The target was a bacterial metallopeptidase family protein, possibly a single domain of it: MNRTGFEKLVDQAIRELPREFRKKLSNVVVMVEASPSDELLDELEVPPGDTLFGLYEGTPLTERGFESPLYPDRIRIFQDPIEEECENEDEIKEEIKTTIVHEVAHFFGLDDDYLETLGY

The starting binder was a nanobody, numbered sequentially: QVQLVESGGGMVQPGGSLRLSCAASGFPVIKAGLSWVRRAPGKGPEWVSTIRGRHGNINYADSVKGRFTISRDNAKNTLYLQMNSLKPEDTALYYCAARSKRSPKLHWGQGTQVTVSS

A model of the two together, with the target as the first chain:
């Protein structure tokens, strides 16, 4: 689908997340990109020939100089890999939700057993 | 808990064949990116092959194309590497690695040794 249509599914997916996850995203920028670059995959030590659906990036706290705002955390959602794995818009939306939940969980230390109780 | 267990390594003469297996538990292999990576003596890790996704998209390193075949059995939750026409330079510790496409984090097996010598 086109980028705008995919971005609408991302917005719907976020609104459908459990409140706990929506709260954690309140200060997070969600970005949509076509695919991860080869440079990014190499940096992350993702094997060649593999891909990535999403990535949570946190900005480390500076030890001094909180005189300017911290940069917000961001989640990068990769459209092409997700669409390649899915057959329709409902599957795409569900994969976006699962991707966001897992990225947030890994960053904030939520365990996999808890995720399973929520259906993710 | 994700667990990966390799087997099938051994000693073989040049031109011989081996089939490596990687039994996976804790996740369905059809949902994962699955890779073989090898470490030859005195060298860093070298990616060998990847199979991923519901459609089984496959990629090989140039050094093994035409000689090695990656596959998986989704019912047995197992990854395979068929290695034919083996050369002394294929001698290495072979690892399977798995990851969710939602995260860059790799889960590794313990490795299985392949030795190709006369």

All structures and binding effects described here, however plausible, were computed rather than measured.

The first candidate had tyrosine in place of His55, a residue in the binder's CDR2 loop that only grazed target Glu84. The mutation was predicted to be neutral and was not kept. Tyrosine formed a hydrogen bond to target Glu87, apparently without net benefit.

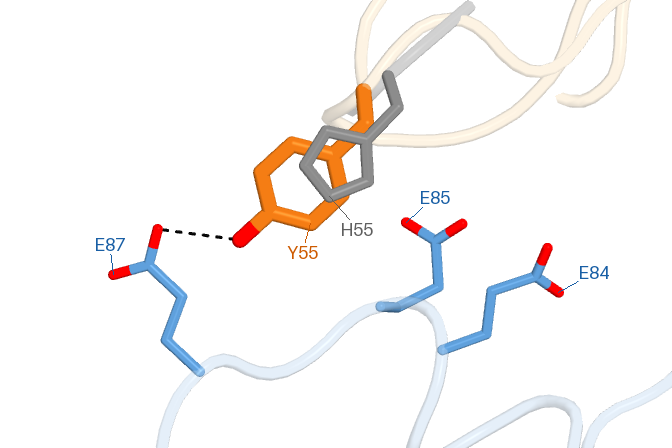
Tyrosine (orange) in place of His55 (gray), with target Glu84, Glu85 and Glu87 (blue). Dashes in these pictures mark polar contacts in a single prediction; the discussion ignores those that don't recur across predictions.

Next came isoleucine in place of Arg99 in CDR3. The arginine lay against target Val46, formed a salt bridge with Asp50 and hydrogen-bonded to the Thr51 backbone. The mutation was expected to reduce affinity sharply. No reliable binding geometry emerged, probably because a short hydrocarbon side chain could supply neither polar interaction.

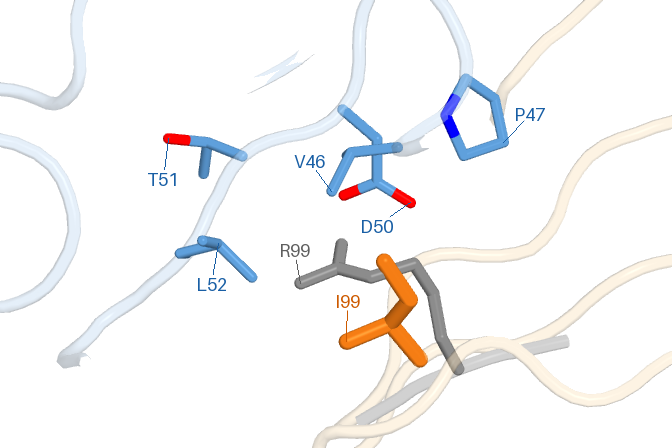
Isoleucine in place of Arg99, with target Val46, Asp50 and Thr51.

The third candidate combined asparagine in place of Arg54 (CDR2) with threonine in place of Ser103 (CDR3). Arg54 hydrogen-bonded to target Glu85, touched Glu87 and paired with Glu91, while Ser103 brushed target Leu52, Glu103 and His106. The modelled interaction got weaker. Asn54 kept only the Glu85 hydrogen bonds, Thr103 rested against His106, and binder Arg52 gained a salt bridge to Glu85. Neither mutation could be blamed individually.

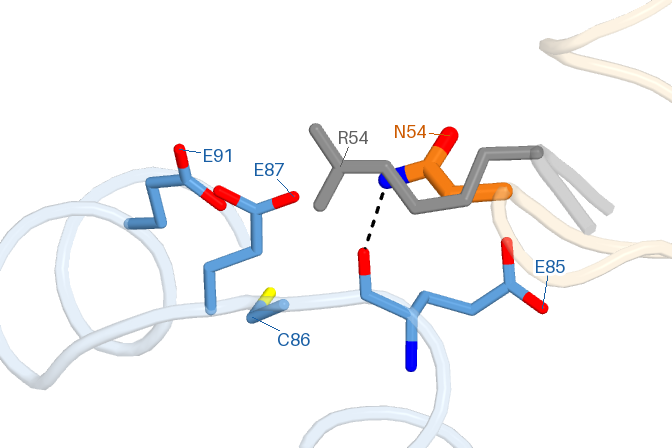
Asparagine in place of Arg54, with target Glu85, Glu87 and Glu91.

Asparagine in place of Gly53 added a side chain where CDR2 had scarcely reached target Glu85. This was expected to enhance affinity, and the candidate became the parent sequence. Asn53 hydrogen-bonded to target Glu84, and binder His55 bonded to that glutamate's backbone. These links seemingly outweighed the loss of an Arg54 backbone bond to Glu85 and of binder Pro104's contact with target Leu44.

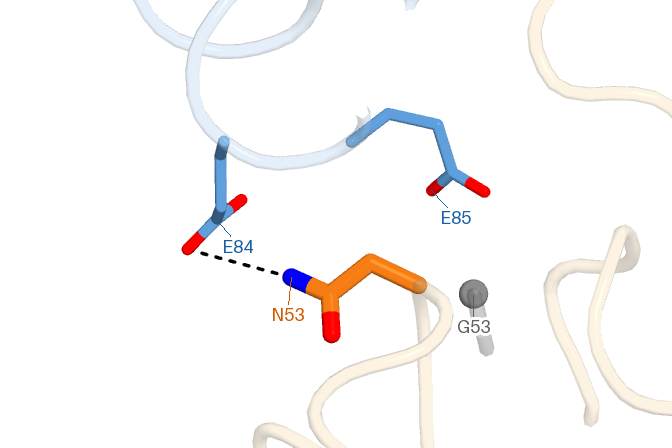
Asparagine in place of Gly53, with target Glu84 and Glu85.

The fifth candidate carried tyrosine in place of Arg102, a CDR3 residue that formed a salt bridge with target Glu95 and lay along Thr98, Thr99 and His102 on a helix. The mutation was predicted to diminish binding. Tyrosine kept the helix contacts and reached target Phe53, but offered Glu95 a hydrogen bond without a countercharge, perhaps a poor exchange in this parent.

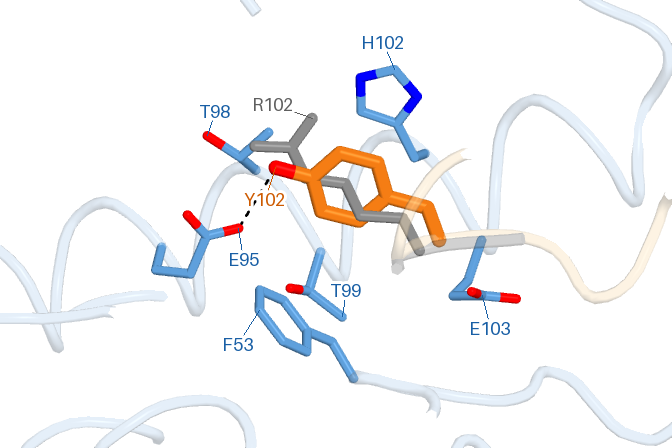
Tyrosine in place of Arg102, with target Phe53, Glu95 and His102.

Phenylalanine in place of Arg52 altered a CDR2 residue that bonded to the target's Gly49 backbone, lay across Asp50 and Thr51, and formed a salt bridge with Glu84. The change was expected to hurt. The ring touched Gly49 and Asp50 but made neither polar link, a likely cause of the decline. Binder Trp47 and Thr50 also lost their hydrogen bonds to target Pro48.

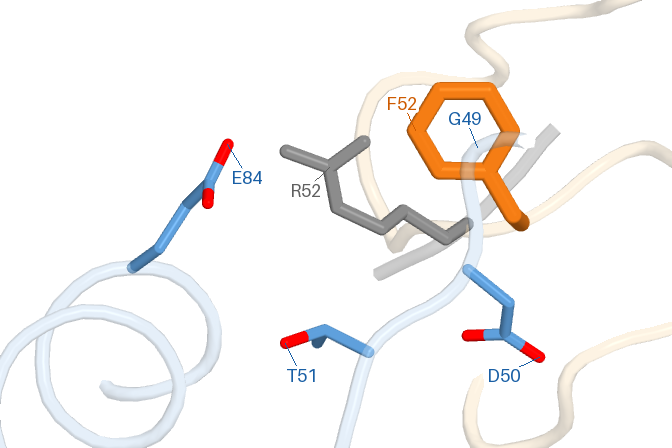
Phenylalanine in place of Arg52, with target Gly49, Asp50 and Glu84.

The seventh candidate had methionine in place of Lys101 in CDR3. The lysine rested on target Phe53, shared a backbone hydrogen bond with it and formed a salt bridge with Glu85. The modelled interaction got stronger, making this the new parent sequence. Methionine preserved both Phe53 interactions and added contact with target Thr51, while binder Arg54 regained its backbone bond to Glu85. Nonpolar packing seemed more valuable here than charge.

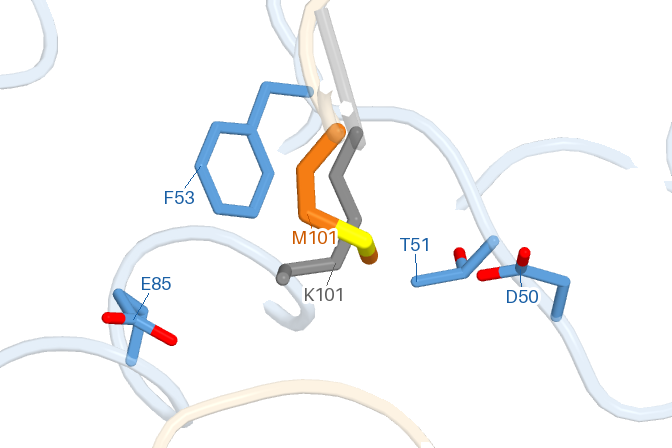
Methionine in place of Lys101, with target Thr51, Phe53 and Glu85.

Tyrosine in place of Arg52 followed, at a position that still engaged target Gly49, Asp50, Thr51 and Glu84. It was predicted to be neutral, so arginine stayed. Tyrosine covered Asp50 and Thr51 and hydrogen-bonded to Glu84, while binder Asn59 took over bonding to the Gly49 backbone. The contrast with phenylalanine suggested that a polar link to Glu84 mattered, even without a charge.

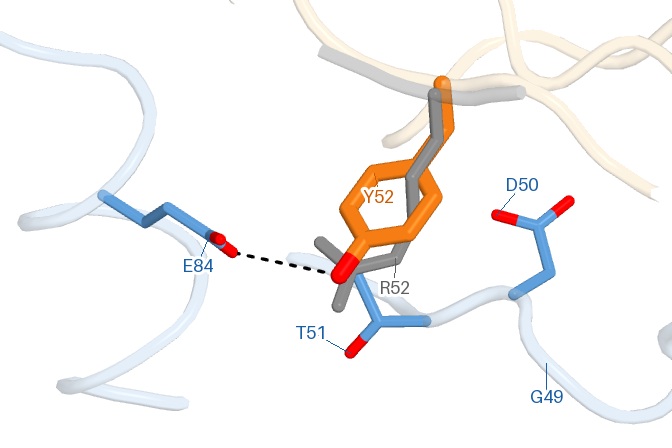
Tyrosine in place of Arg52, with target Asp50, Thr51 and Glu84.

The ninth candidate paired glycine in place of Ser35 (CDR1) with aspartate in place of Asn59 (CDR2). The original residues touched target Pro47 and Gly49, respectively. The pair was predicted to be strongly deleterious. Gly35 held no stable contact and Asp59 remained against Gly49, while binder Thr50 lost target Asp50 and binder Arg99 lost target Val46. Looser packing or added negative charge near an acidic loop could have been responsible.

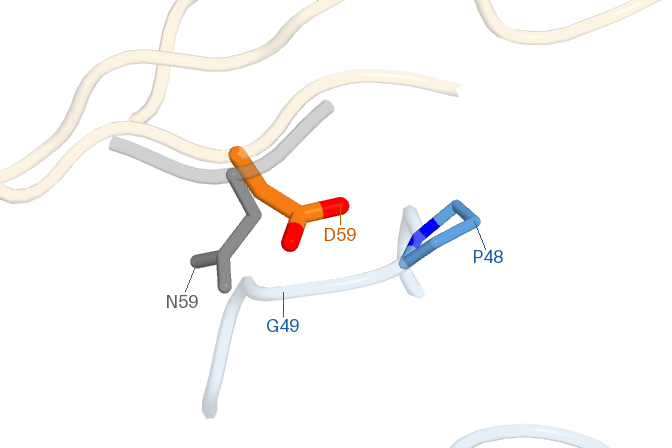
Aspartate in place of Asn59, with target Pro48 and Gly49.

Alanine in place of Ser103 removed a hydroxyl from a CDR3 residue that now only skimmed target Leu52. Predicted affinity was essentially unchanged, and the parent sequence was retained. Alanine made similarly faint contact with target Leu52 and Glu103, suggesting that the hydroxyl had contributed little.

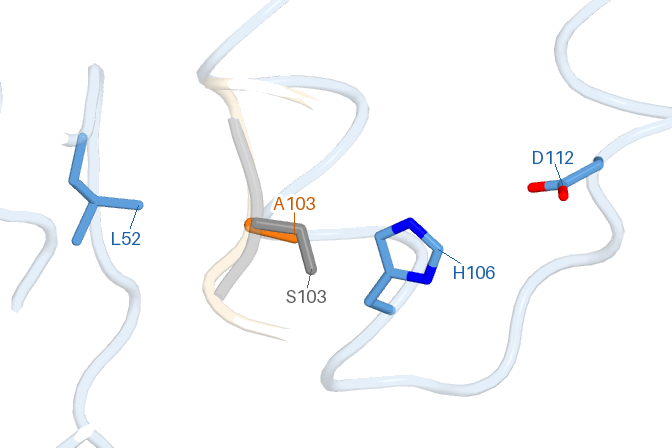
Alanine in place of Ser103, with target Leu52, His106 and Asp112.

The eleventh candidate had glutamate in place of Arg99, reversing the charge of the CDR3 residue that engaged target Val46, Asp50 and Thr51. The modelled interaction got far weaker. The binder could not be placed with confidence, plausibly because attraction to Asp50 had become repulsion.

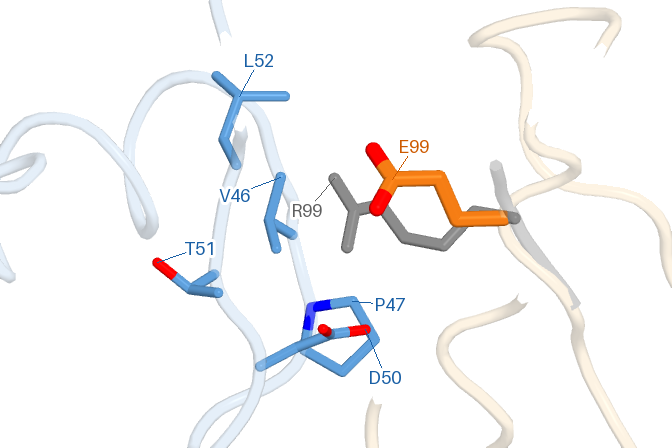
Glutamate in place of Arg99, overlaid on the parent's pose, with target Val46, Asp50 and Thr51.

Leucine in place of Gly33 (CDR1) was then combined with serine in place of Arg54 (CDR2). Gly33 lightly touched target Asp50, and Arg54 had a backbone bond to target Glu85 and salt bridges with Glu87 and Glu91. The pair was expected to reduce affinity greatly. With no dependable complex to inspect, crowding by leucine and loss of charge pairing both remained conjectures.

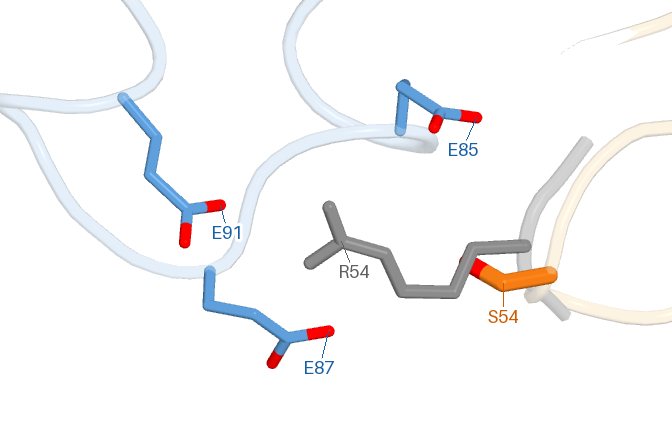
Serine in place of Arg54, overlaid on the parent's pose, with target Glu85, Glu87 and Glu91.

The thirteenth candidate carried lysine in place of Arg99 and tyrosine in place of Arg102, both in CDR3. Arg99 held target Val46, Asp50 and Thr51, while Arg102 paired with target Glu95 and lay along its helix. Together the mutations were predicted to boost binding, and both entered the parent sequence. Lysine reproduced the arginine's contacts, including the Asp50 salt bridge, and tyrosine again reached target Phe53 and hydrogen-bonded to Glu95. Since tyrosine alone had been unfavorable earlier, the gain might have come from lysine, from the combination, or from the methionine now at position 101. The contacts did not settle which.

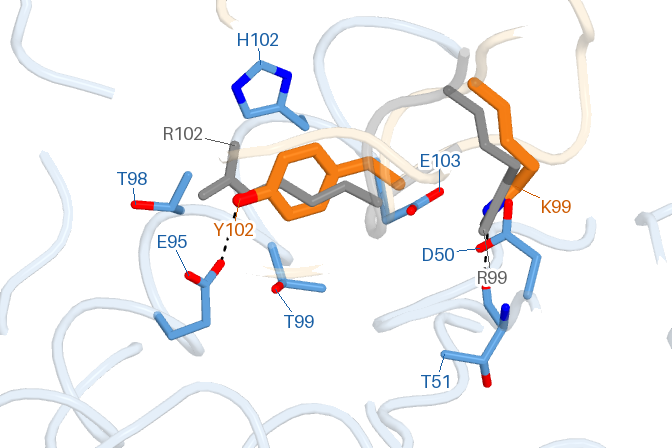
Lysine in place of Arg99 and tyrosine in place of Arg102, with target Asp50, Thr51, Glu95 and His102.

Next, histidine in place of Asn59 (CDR2) accompanied phenylalanine in place of Pro104 (CDR3). The old residues sat against target Gly49 and Leu44, respectively. This candidate was expected to hurt binding severely and yielded no trustworthy pose. Either larger side chain might have crowded the interface, or removing proline might have loosened CDR3.

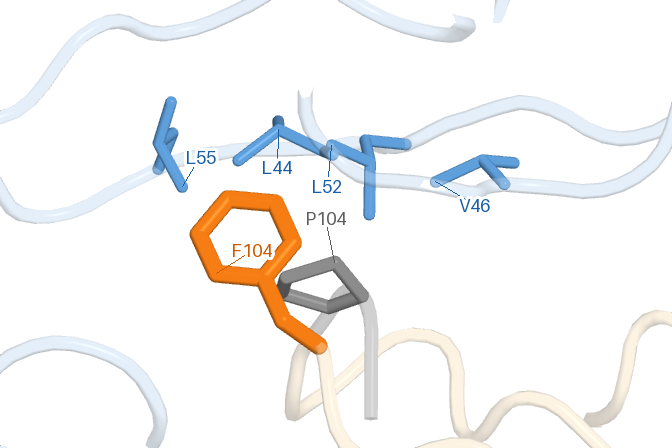
Phenylalanine in place of Pro104, overlaid on the parent's pose, with target Leu44, Val46, Leu52 and Leu55.

The fifteenth candidate had phenylalanine in place of Leu106, a CDR3 residue resting on target Pro47. It was predicted to diminish binding markedly. The ring touched Val46 as well as Pro47, but binder Ser35 lost Pro47, and binder His55 and Asn57 lost hydrogen bonds to target Glu84. The extra bulk may have shifted the binder enough to disturb CDR2.

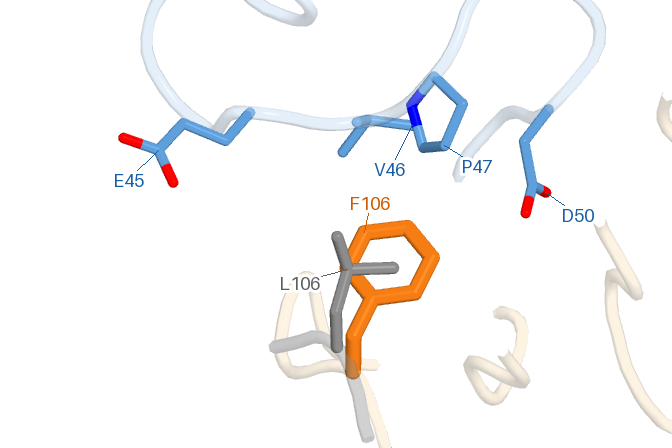
Phenylalanine in place of Leu106, with target Val46 and Pro47.

Asparagine in place of Arg54 was then tried alone, removing the CDR2 arginine that hydrogen-bonded to target Glu85 and paired with Glu87 and Glu91. The mutation was predicted to be neutral and was not adopted. Asn54 merely grazed Glu85, and binder Asn57 lost its bond to target Glu84. The salt bridges thus appeared dispensable, hinting that Thr103 and Leu33 had burdened the earlier pairs, although those had different parents and one carried serine at position 54.

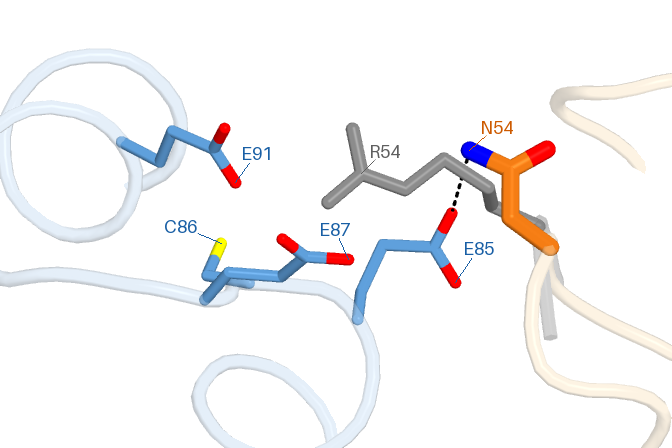
Asparagine in place of Arg54, with target Glu85, Glu87 and Glu91.

The best design overall was the thirteenth candidate, which carried Asn53, Lys99, Met101 and Tyr102 and was predicted to bind far better than the starting nanobody: QVQLVESGGGMVQPGGSLRLSCAASGFPVIKAGLSWVRRAPGKGPEWVSTIRNRHGNINYADSVKGRFTISRDNAKNTLYLQMNSLKPEDTALYYCAAKSMYSPKLHWGQGTQVTVSS

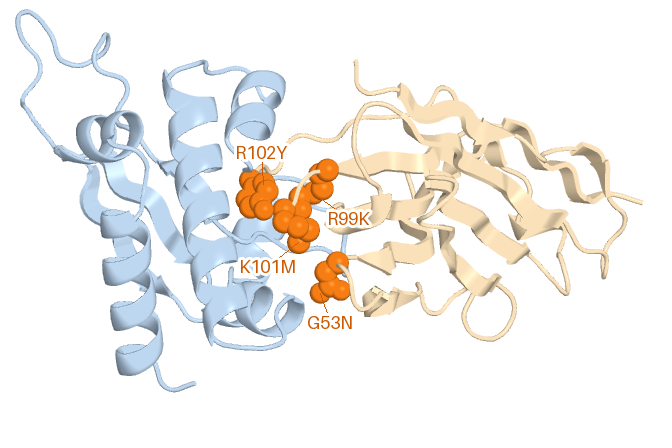
The final complex, with the target in pale blue, the binder in pale orange and the mutated side chains as orange spheres.

Overall, the predictions favored a binder that gripped the target's Val46 to Phe53 loop while offering hydrogen bonds to nearby glutamates. The clearest preference was for a long, positive side chain at binder position 99, facing target Asp50. Methionine suited position 101, against target Thr51 and Phe53, whereas tyrosine at 102 was favored only alongside Lys99 and Met101. In CDR2, position 52 did best with arginine or tyrosine, both able to bond to target Glu84. Asparagine was preferred to glycine at 53, although His55 and Asn57 made the neighboring Glu84 hydrogen bonds in the final complex. Positions 54, 55 and 103 each tolerated a single substitution. The predictions argued against isoleucine or glutamate at 99 and phenylalanine at 52 or 106 and, from paired mutations only, for leaving Gly33, Ser35, Asn59 and Pro104 undisturbed.